Mutations in a nanobody against a PEGA domain-containing protein

The target is a PEGA domain-containing protein from a marine sediment metagenome.

Target sequence: MPVTTTKIVPFLEKAELSVNTTPVKGDVAIDGKRWGKAPLLGQFAAGSYEISFGAVEGYDSPGPERVTLRAGVLIGVTAEYKGAEERRLRVRYA

Starting nanobody, numbered sequentially along the chain: QVQLQESGGGLVQAGGSLRLSCAASGNISNTIASGWYRQAPGKEREFVAGIKSSGSTDYADSVKGRFTISRDNAKNTVYLQMNSLKPEDTAVYYCAVLRRLSRERSIFARYWGQGTQVTVSS

The two are predicted to dock like this:
């Protein structure tokens, strides 16, 4: 007798995305729509998404990231903001 | 592209022991941590035990002193030794593996096994 019934385990059918920023908390957008301020965790339909990061005073924002989300997999992204003026000057004279 | 296979679950009387295994296959390069979670009916999935690539371990308070996580790197297998089992330990136990994706050090993936049932009767 074939087994046609699938036991659905909710978290195994969902694609999950976690986004964090360091050293400051940045605003996060997914495909241009604001999601919230990091850290964030949410469920998404499987697919490809562009993650982008809002400006924070005194820092250079990280560039956008493209991720592919799959059911049953948690993808985590940690993006780094870099201090703009003071850090650049120190690097050049060290 | 990581496959995780749990085994070792079953029915056991309170006070008994079980040893769960999780064999990992596929692309397991850059594994940062492995561990076990559990979910009982009507409850949220909760962390049970984890082992980092460094060998460092961590446990939920409810299982400390009773459960032990270990790893056999040659077999790509993680174990959960469960002693002094209680009815409250009844749950589906899920293996999880955390990988740092080699092309992007700021991106990780966590993969789940299909789960193995542990039932502890009084």
């Amino acid at each position: 007798m074939p087994v046609t019934t699938t036991k659905i385990v909710p978290f195994l059918e969902k694609a999950e995305l976690s986004v964090n920023t360091t050293p400051v908390k940045g605003d996060v957008a997914i495909d241009g729509k604001r999601w919230g301020k990091a850290p964030l965790l949410g469920q998404f339909a499987a697919g490809s998404y562009e993650i982008s990061f809002g400006a924070v005073e005194g820092y250079d924002s990280p560039g956008p990231e493209r991720v592919t989300l799959r059911a049953g997999v948690l993808i985590g992204v940690t993006a780094e903001y870099k201090g703009a003026e003071e850090r650049r000057l120190r690097v050049r004279y060290a | 592209q990581v496959q995780l296979q749990e085994s070792g679950g079953g029915l056991v009387q309170a006070g008994g022991s079980l040893r769960l295994s999780c064999a990992a296959s596929g692309n397991i390069s850059n594994t940062i941590a492995s561990g076990w979670y559990r979910q009982a009916p009507g409850k949220e999935r909760e962390f049970v035990a984890g082992i980092k690539s460094s060998g460092s371990t961590d446990y939920a308070d409810s299982v400390k002193g009773r459960f032990t996580i270990s790893r056999d790197n040659a077999k790509n297998t993680v174990y959960l030794q469960m002693n002094s089992l209680k009815p409250e330990d009844t749950a589906v136990y899920y293996c999880a593996v955390l990988r740092r994706l080699s092309r992007e050090r700021s991106i990780f993936a966590r993969y789940w096994g299909q789960g193995t049932q542990v039932t502890v009767s009084s």

All the structures and binding effects described here are predicted by computation, and none has been measured.

The first design gives the binder threonine in place of Ile28 and isoleucine in place of Ser106, and predicted binding is up. Position 28, in CDR1, makes no steady contact before or after. Position 106, in CDR3, keeps its backbone hydrogen bond and its packing with target Thr78, while binder Phe108 stops packing against target Gly76. Isoleucine favors an extended backbone and may suit pairing with a target strand, but neither mutation can be credited alone. This design becomes the running best.

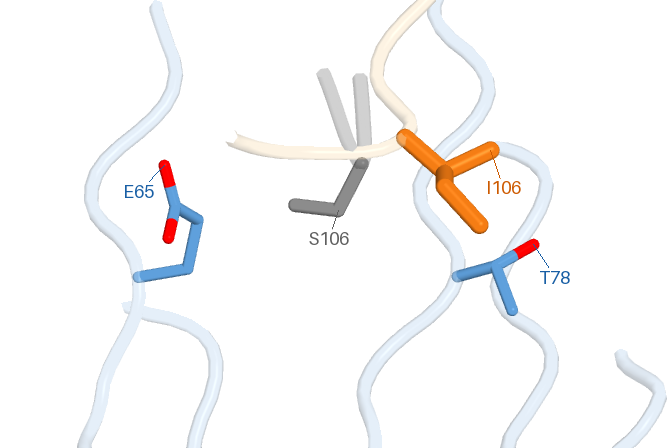
Isoleucine in place of Ser106, with the old side chain gray, the new one orange, and target Glu65 and Thr78 blue. The close-ups each come from a single predicted structure, whose polar contacts are dashed; the text goes by what most predictions agree on, which may be fewer bonds.

If tyrosines go in place of Ile107 and Ala109 in CDR3, the running best is expected to remain by far the better binder. Ile107 rests against target Val77, and Ala109 grazes target Val73, Leu74 and Ile75. The variant cannot be placed reliably, perhaps because two large rings do not fit so close to that strand.

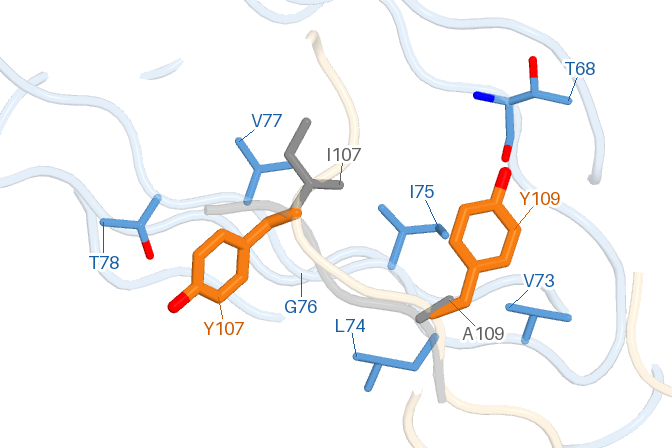
Tyrosines in place of Ile107 and Ala109, overlaid on the earlier pose beside target Val73 through Thr78.

With tyrosine in place of Phe108, glycine in place of Ala109 and asparagines in place of Arg110 and Tyr111, the nanobody is predicted to bind far less tightly. The backbones of Phe108 and Arg110 normally hydrogen-bond to target Gly76 and Leu74, and Tyr111 leans on target Val73. No dependable pose emerges now. Glycine and asparagine are poor strand formers and may loosen the pairing.

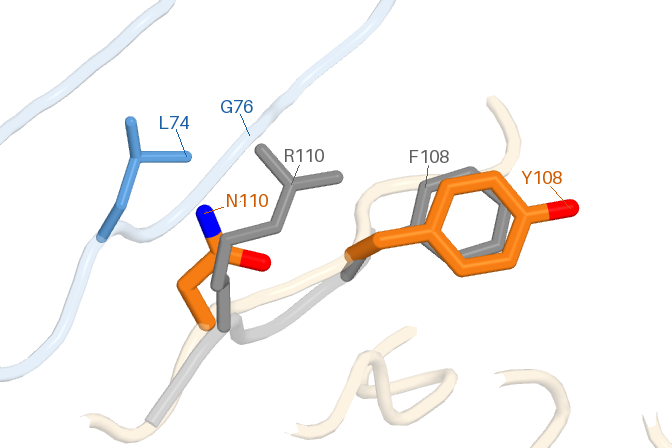
Tyrosine in place of Phe108 and asparagine in place of Arg110, overlaid on the earlier pose with target Leu74 and Gly76.

For glutamine in place of Ile106 and leucine in place of Phe108, the prediction is that binding is down. Both backbone hydrogen bonds, to target Thr78 and Gly76, survive, as does the packing against Thr78. The contacts leave the loss unexplained, and the running best stands.

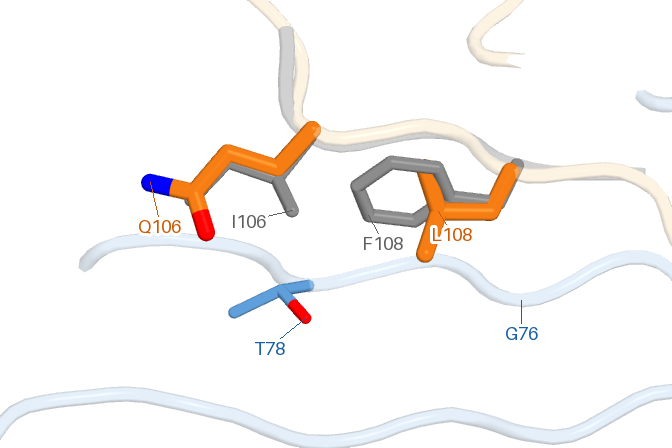
Glutamine in place of Ile106 and leucine in place of Phe108, with target Gly76 and Thr78.

If isoleucine goes in place of Leu101 and asparagine in place of Ile106, the running best stays ahead in predicted binding. CDR3 position 101 loses its faint contact with target Ile75. Asn106 retains the contacts with target Thr78, and binder Arg105 gains a hydrogen bond to the backbone of target Arg66. An added hydrogen bond thus need not make a better design.

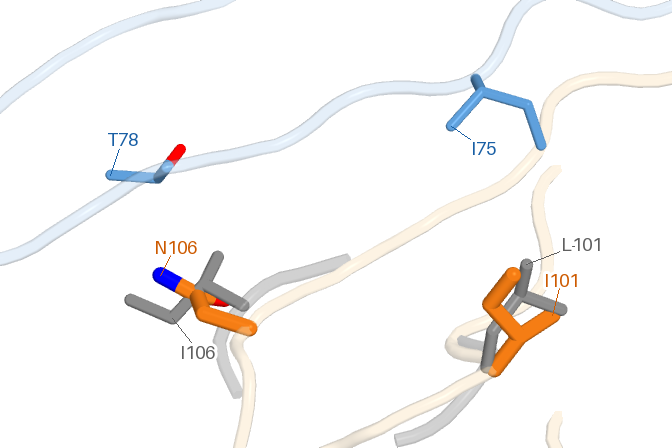
Asparagine in place of Ile106 and isoleucine in place of Leu101, with target Ile75 and Thr78.

With threonine in place of Ile107 and leucine in place of Ala109, the binder is expected to hold the target much less tightly. The pose shifts. Leu109 presses on target Ile75, and position 107 trades its packing against target Val77 for a backbone bond to target Gly76. Binder Arg105 takes over target Thr78 from Ile106 and also bonds to the backbone of target Gly63. The loop appears to slip along the strand, possibly to accommodate the larger leucine.

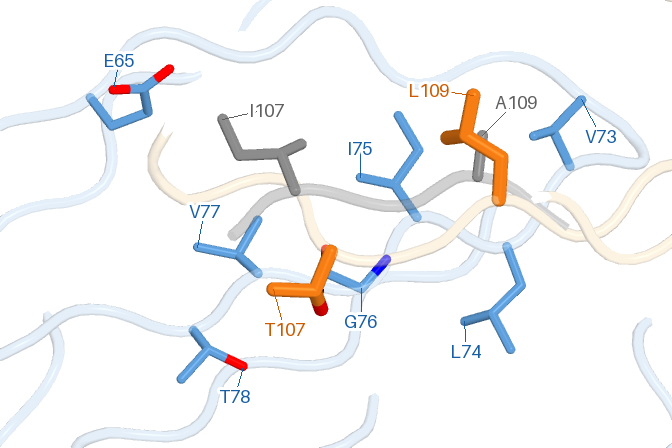
Threonine in place of Ile107 and leucine in place of Ala109, with target Glu65 and Val73 through Thr78.

The call for lysine in place of Glu104 and serine in place of Ile106 is that computed binding is about flat. CDR3 position 104 has no steady target contact with either charge. Ser106 meets target Thr78 as isoleucine does, and binder Phe108 regains its packing against target Gly76. This suggests that position 106 needs no hydrophobic side chain. Neither mutation is carried forward.

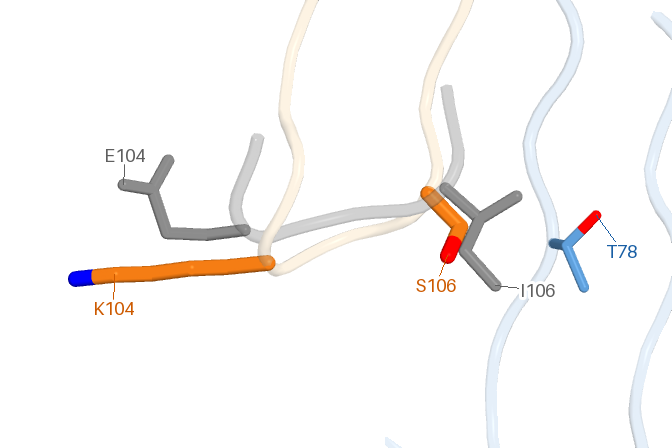
Serine in place of Ile106 and lysine in place of Glu104, with target Thr78.

If valine goes in place of Ala109 and phenylalanine in place of Tyr111, the running best is predicted to be much the stronger binder. Both original residues touch target Val73, the alanine only lightly, and the variant has no trustworthy pose. A branched side chain at 109 may crowd the strand, or the tyrosine hydroxyl may matter in a way the contacts do not show.

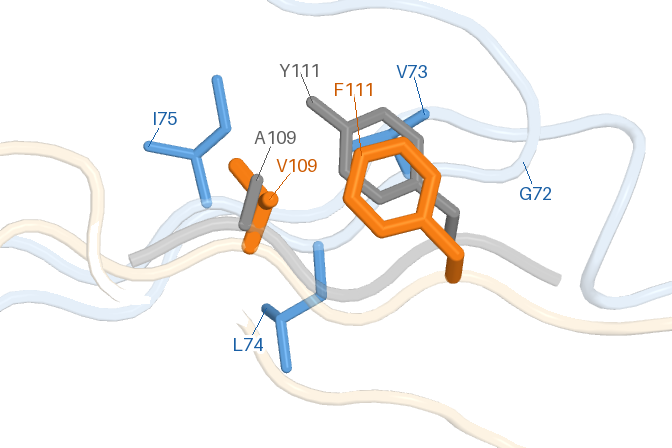
Valine in place of Ala109 and phenylalanine in place of Tyr111, with target Gly72 through Ile75.

With alanine in place of Arg105, glutamate in place of Ile107, asparagine in place of Arg110 and lysine in place of Tyr111, modelled binding is far weaker. The mutations remove the arginine that forms a salt bridge with target Glu65, and they put charges where the binder meets target Val77 and Val73. Burying charge against nonpolar side chains is costly, which may help explain why no reliable complex results.

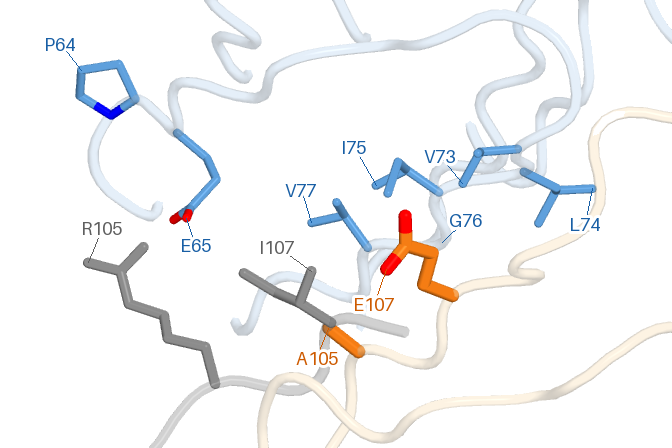
Glutamate in place of Ile107 and alanine in place of Arg105, overlaid on the earlier pose with target Pro64, Glu65 and Val73 through Val77.

For valine in place of Ile107, lysine in place of Phe108, glutamine in place of Arg110 and serine in place of Tyr111, predicted binding is sharply down. The original residues line the target strand from Val73 to Val77, whereas the placement of the variant is uncertain. Losing two aromatic rings plausibly strips away nonpolar cover, though no single mutation can be blamed.

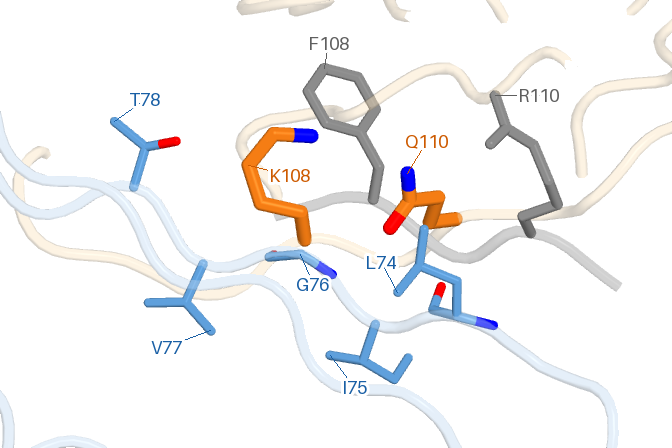
Glutamine in place of Arg110 and lysine in place of Phe108, with target Leu74 through Thr78.

If the binder takes glutamate in place of Leu101, proline in place of Glu104, serine in place of Ile106 and methionine in place of Arg110, the running best is expected to bind far better than the variant. The former contacts with target Ile75, Thr78 and Leu74 give way to an unresolved pose. Serine has already been tolerated at 106, so suspicion falls on the other mutations, which alter the loop's charges and may restrict its shape.

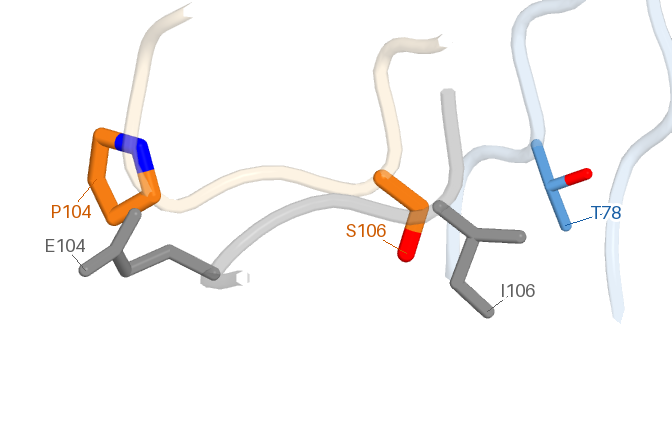
Serine in place of Ile106 and proline in place of Glu104, with target Thr78.

With threonine in place of Ser34, arginine in place of Ser56, threonine in place of Leu98 and serine in place of Ile106, the nanobody is predicted to bind far more tightly. The first three positions, in CDR1, CDR2 and CDR3 respectively, make no steady target contact before or after, and Ser106 keeps the contacts with target Thr78. Elsewhere, binder Arg45 gains a salt bridge with target Glu16, and binder Phe108 settles against target Leu74 and Gly76, while binder Trp112 loses a backbone bond to target Gly72. Since serine brought no gain alongside Lys104, the other mutations may help indirectly, perhaps by positioning CDR3, but none is tested alone. This design becomes the running best.

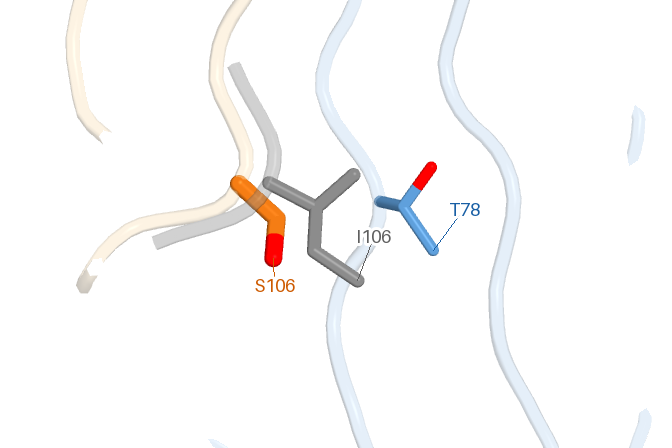
Serine in place of Ile106, with target Thr78.

The call for lysine in place of Arg105 and asparagine in place of Ser106 is a steep fall in predicted binding. The original pair holds target Glu65 and Thr78, and the new pair yields no convincing pose. Lysine keeps the charge but lacks arginine's flat guanidinium group, so the fit to Glu65 may suffer. Asparagine, already present in one weaker design, could equally be responsible.

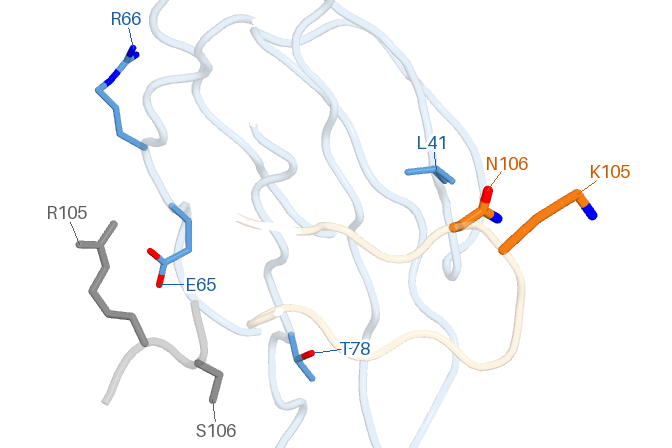
Asparagine in place of Ser106 and lysine in place of Arg105, overlaid on the earlier pose with target Leu41, Glu65, Arg66 and Thr78.

If asparagine goes in place of Ser106 and methionine in place of Phe108, the running best keeps a wide lead in computed binding. The binder adopts a different pose. Asn106 leaves target Thr78 to lie against target Phe44 and hydrogen-bond with Tyr49 and the Ala45 backbone. Met108 leaves target Leu74 and Gly76 for a nonpolar target patch that includes Leu17, Ile30 and Trp35. These new contacts apparently do not compensate for the lost strand pairing.

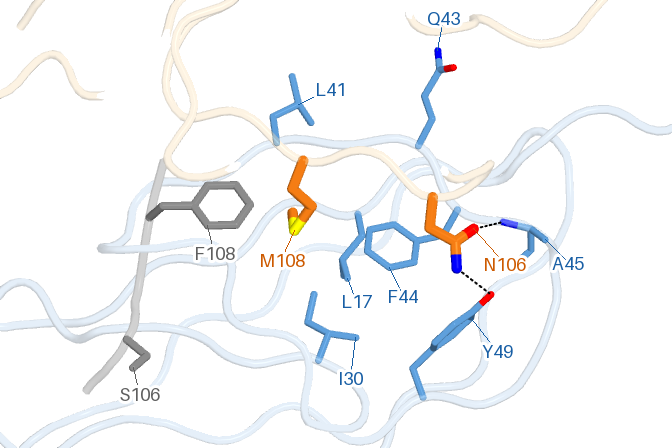
Methionine in place of Phe108 and asparagine in place of Ser106, with the old binder overlaid on the new pose near target Leu17, Ile30, Phe44 and Tyr49.

With valine in place of Leu101 and leucine in place of Phe108, the binder is expected to hold the target far less tightly. Position 101 no longer brushes target Ile75. Leu108 keeps the backbone bond to target Gly76 but loses the packing against it and target Leu74. Both designs carrying Leu108 fare worse, which suggests that leucine cannot stand in for the flat ring, although each has a second mutation.

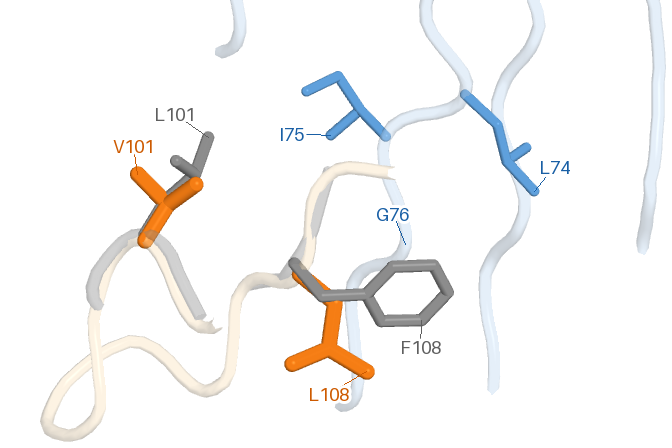
Leucine in place of Phe108 and valine in place of Leu101, with target Leu74, Ile75 and Gly76.

For lysine in place of Arg105, arginine in place of Ser106, proline in place of Phe108 and glycine in place of Ala109, predicted binding is far down. The original residues engage target Glu65 and the strand from Val73 to Thr78, and the variant finds no assured position. Proline has no backbone amide hydrogen and glycine is very flexible, so both could disrupt the pairing.

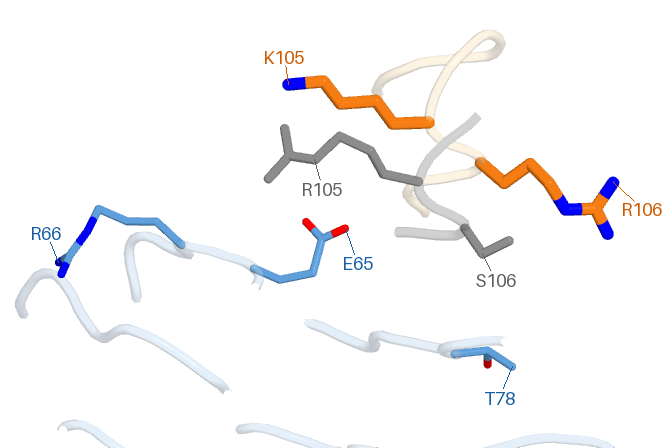
Lysine in place of Arg105 and arginine in place of Ser106, overlaid on the earlier pose with target Glu65, Arg66 and Thr78.

The best design overall carries threonines in place of Ile28, Ser34 and Leu98, and arginine in place of Ser56, with position 106 back at its original serine. It is predicted to bind far better than the starting nanobody, with a confidently modelled interface, although none of its mutated residues steadily touches the target.

Final sequence: QVQLQESGGGLVQAGGSLRLSCAASGNTSNTIATGWYRQAPGKEREFVAGIKSSGRTDYADSVKGRFTISRDNAKNTVYLQMNSLKPEDTAVYYCAVTRRLSRERSIFARYWGQGTQVTVSS

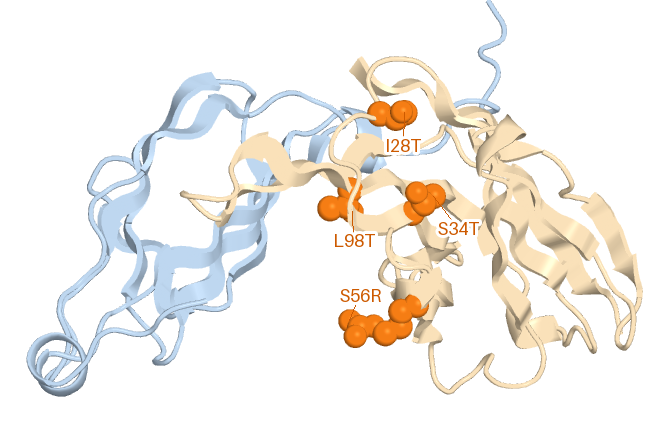
The whole final complex, with the target pale blue, the binder pale orange and the side chains that differ from the start as orange spheres.

The predictions favor a binder whose CDR3 runs alongside the target strand, with the backbones of Ser106, Phe108 and Arg110 hydrogen-bonded to target Thr78, Gly76 and Leu74. They prefer arginine at 105 for target Glu65, serine or isoleucine at 106, and nonpolar isoleucine at 107 against target Val77. Further along, they prefer a phenylalanine ring at 108, a small alanine at 109, arginine at 110 against target Leu74, and tyrosine at 111 against target Val73. The binder's framework, left unmutated, supplies a second patch: Arg45, Tyr94 and Trp112 gather around the target's helical Phe11, the two aromatics also reach target Leu12, and Arg45 pairs with target Glu16.

The predictions disfavor designs that put glycine or proline in the paired segment, enlarge position 109, lose the ring at 108, or bring new charges against the target's valines. Because the mutations come in groups, these preferences are inferences. The most promising course is to preserve the paired segment and seek gains among residues outside the contact surface.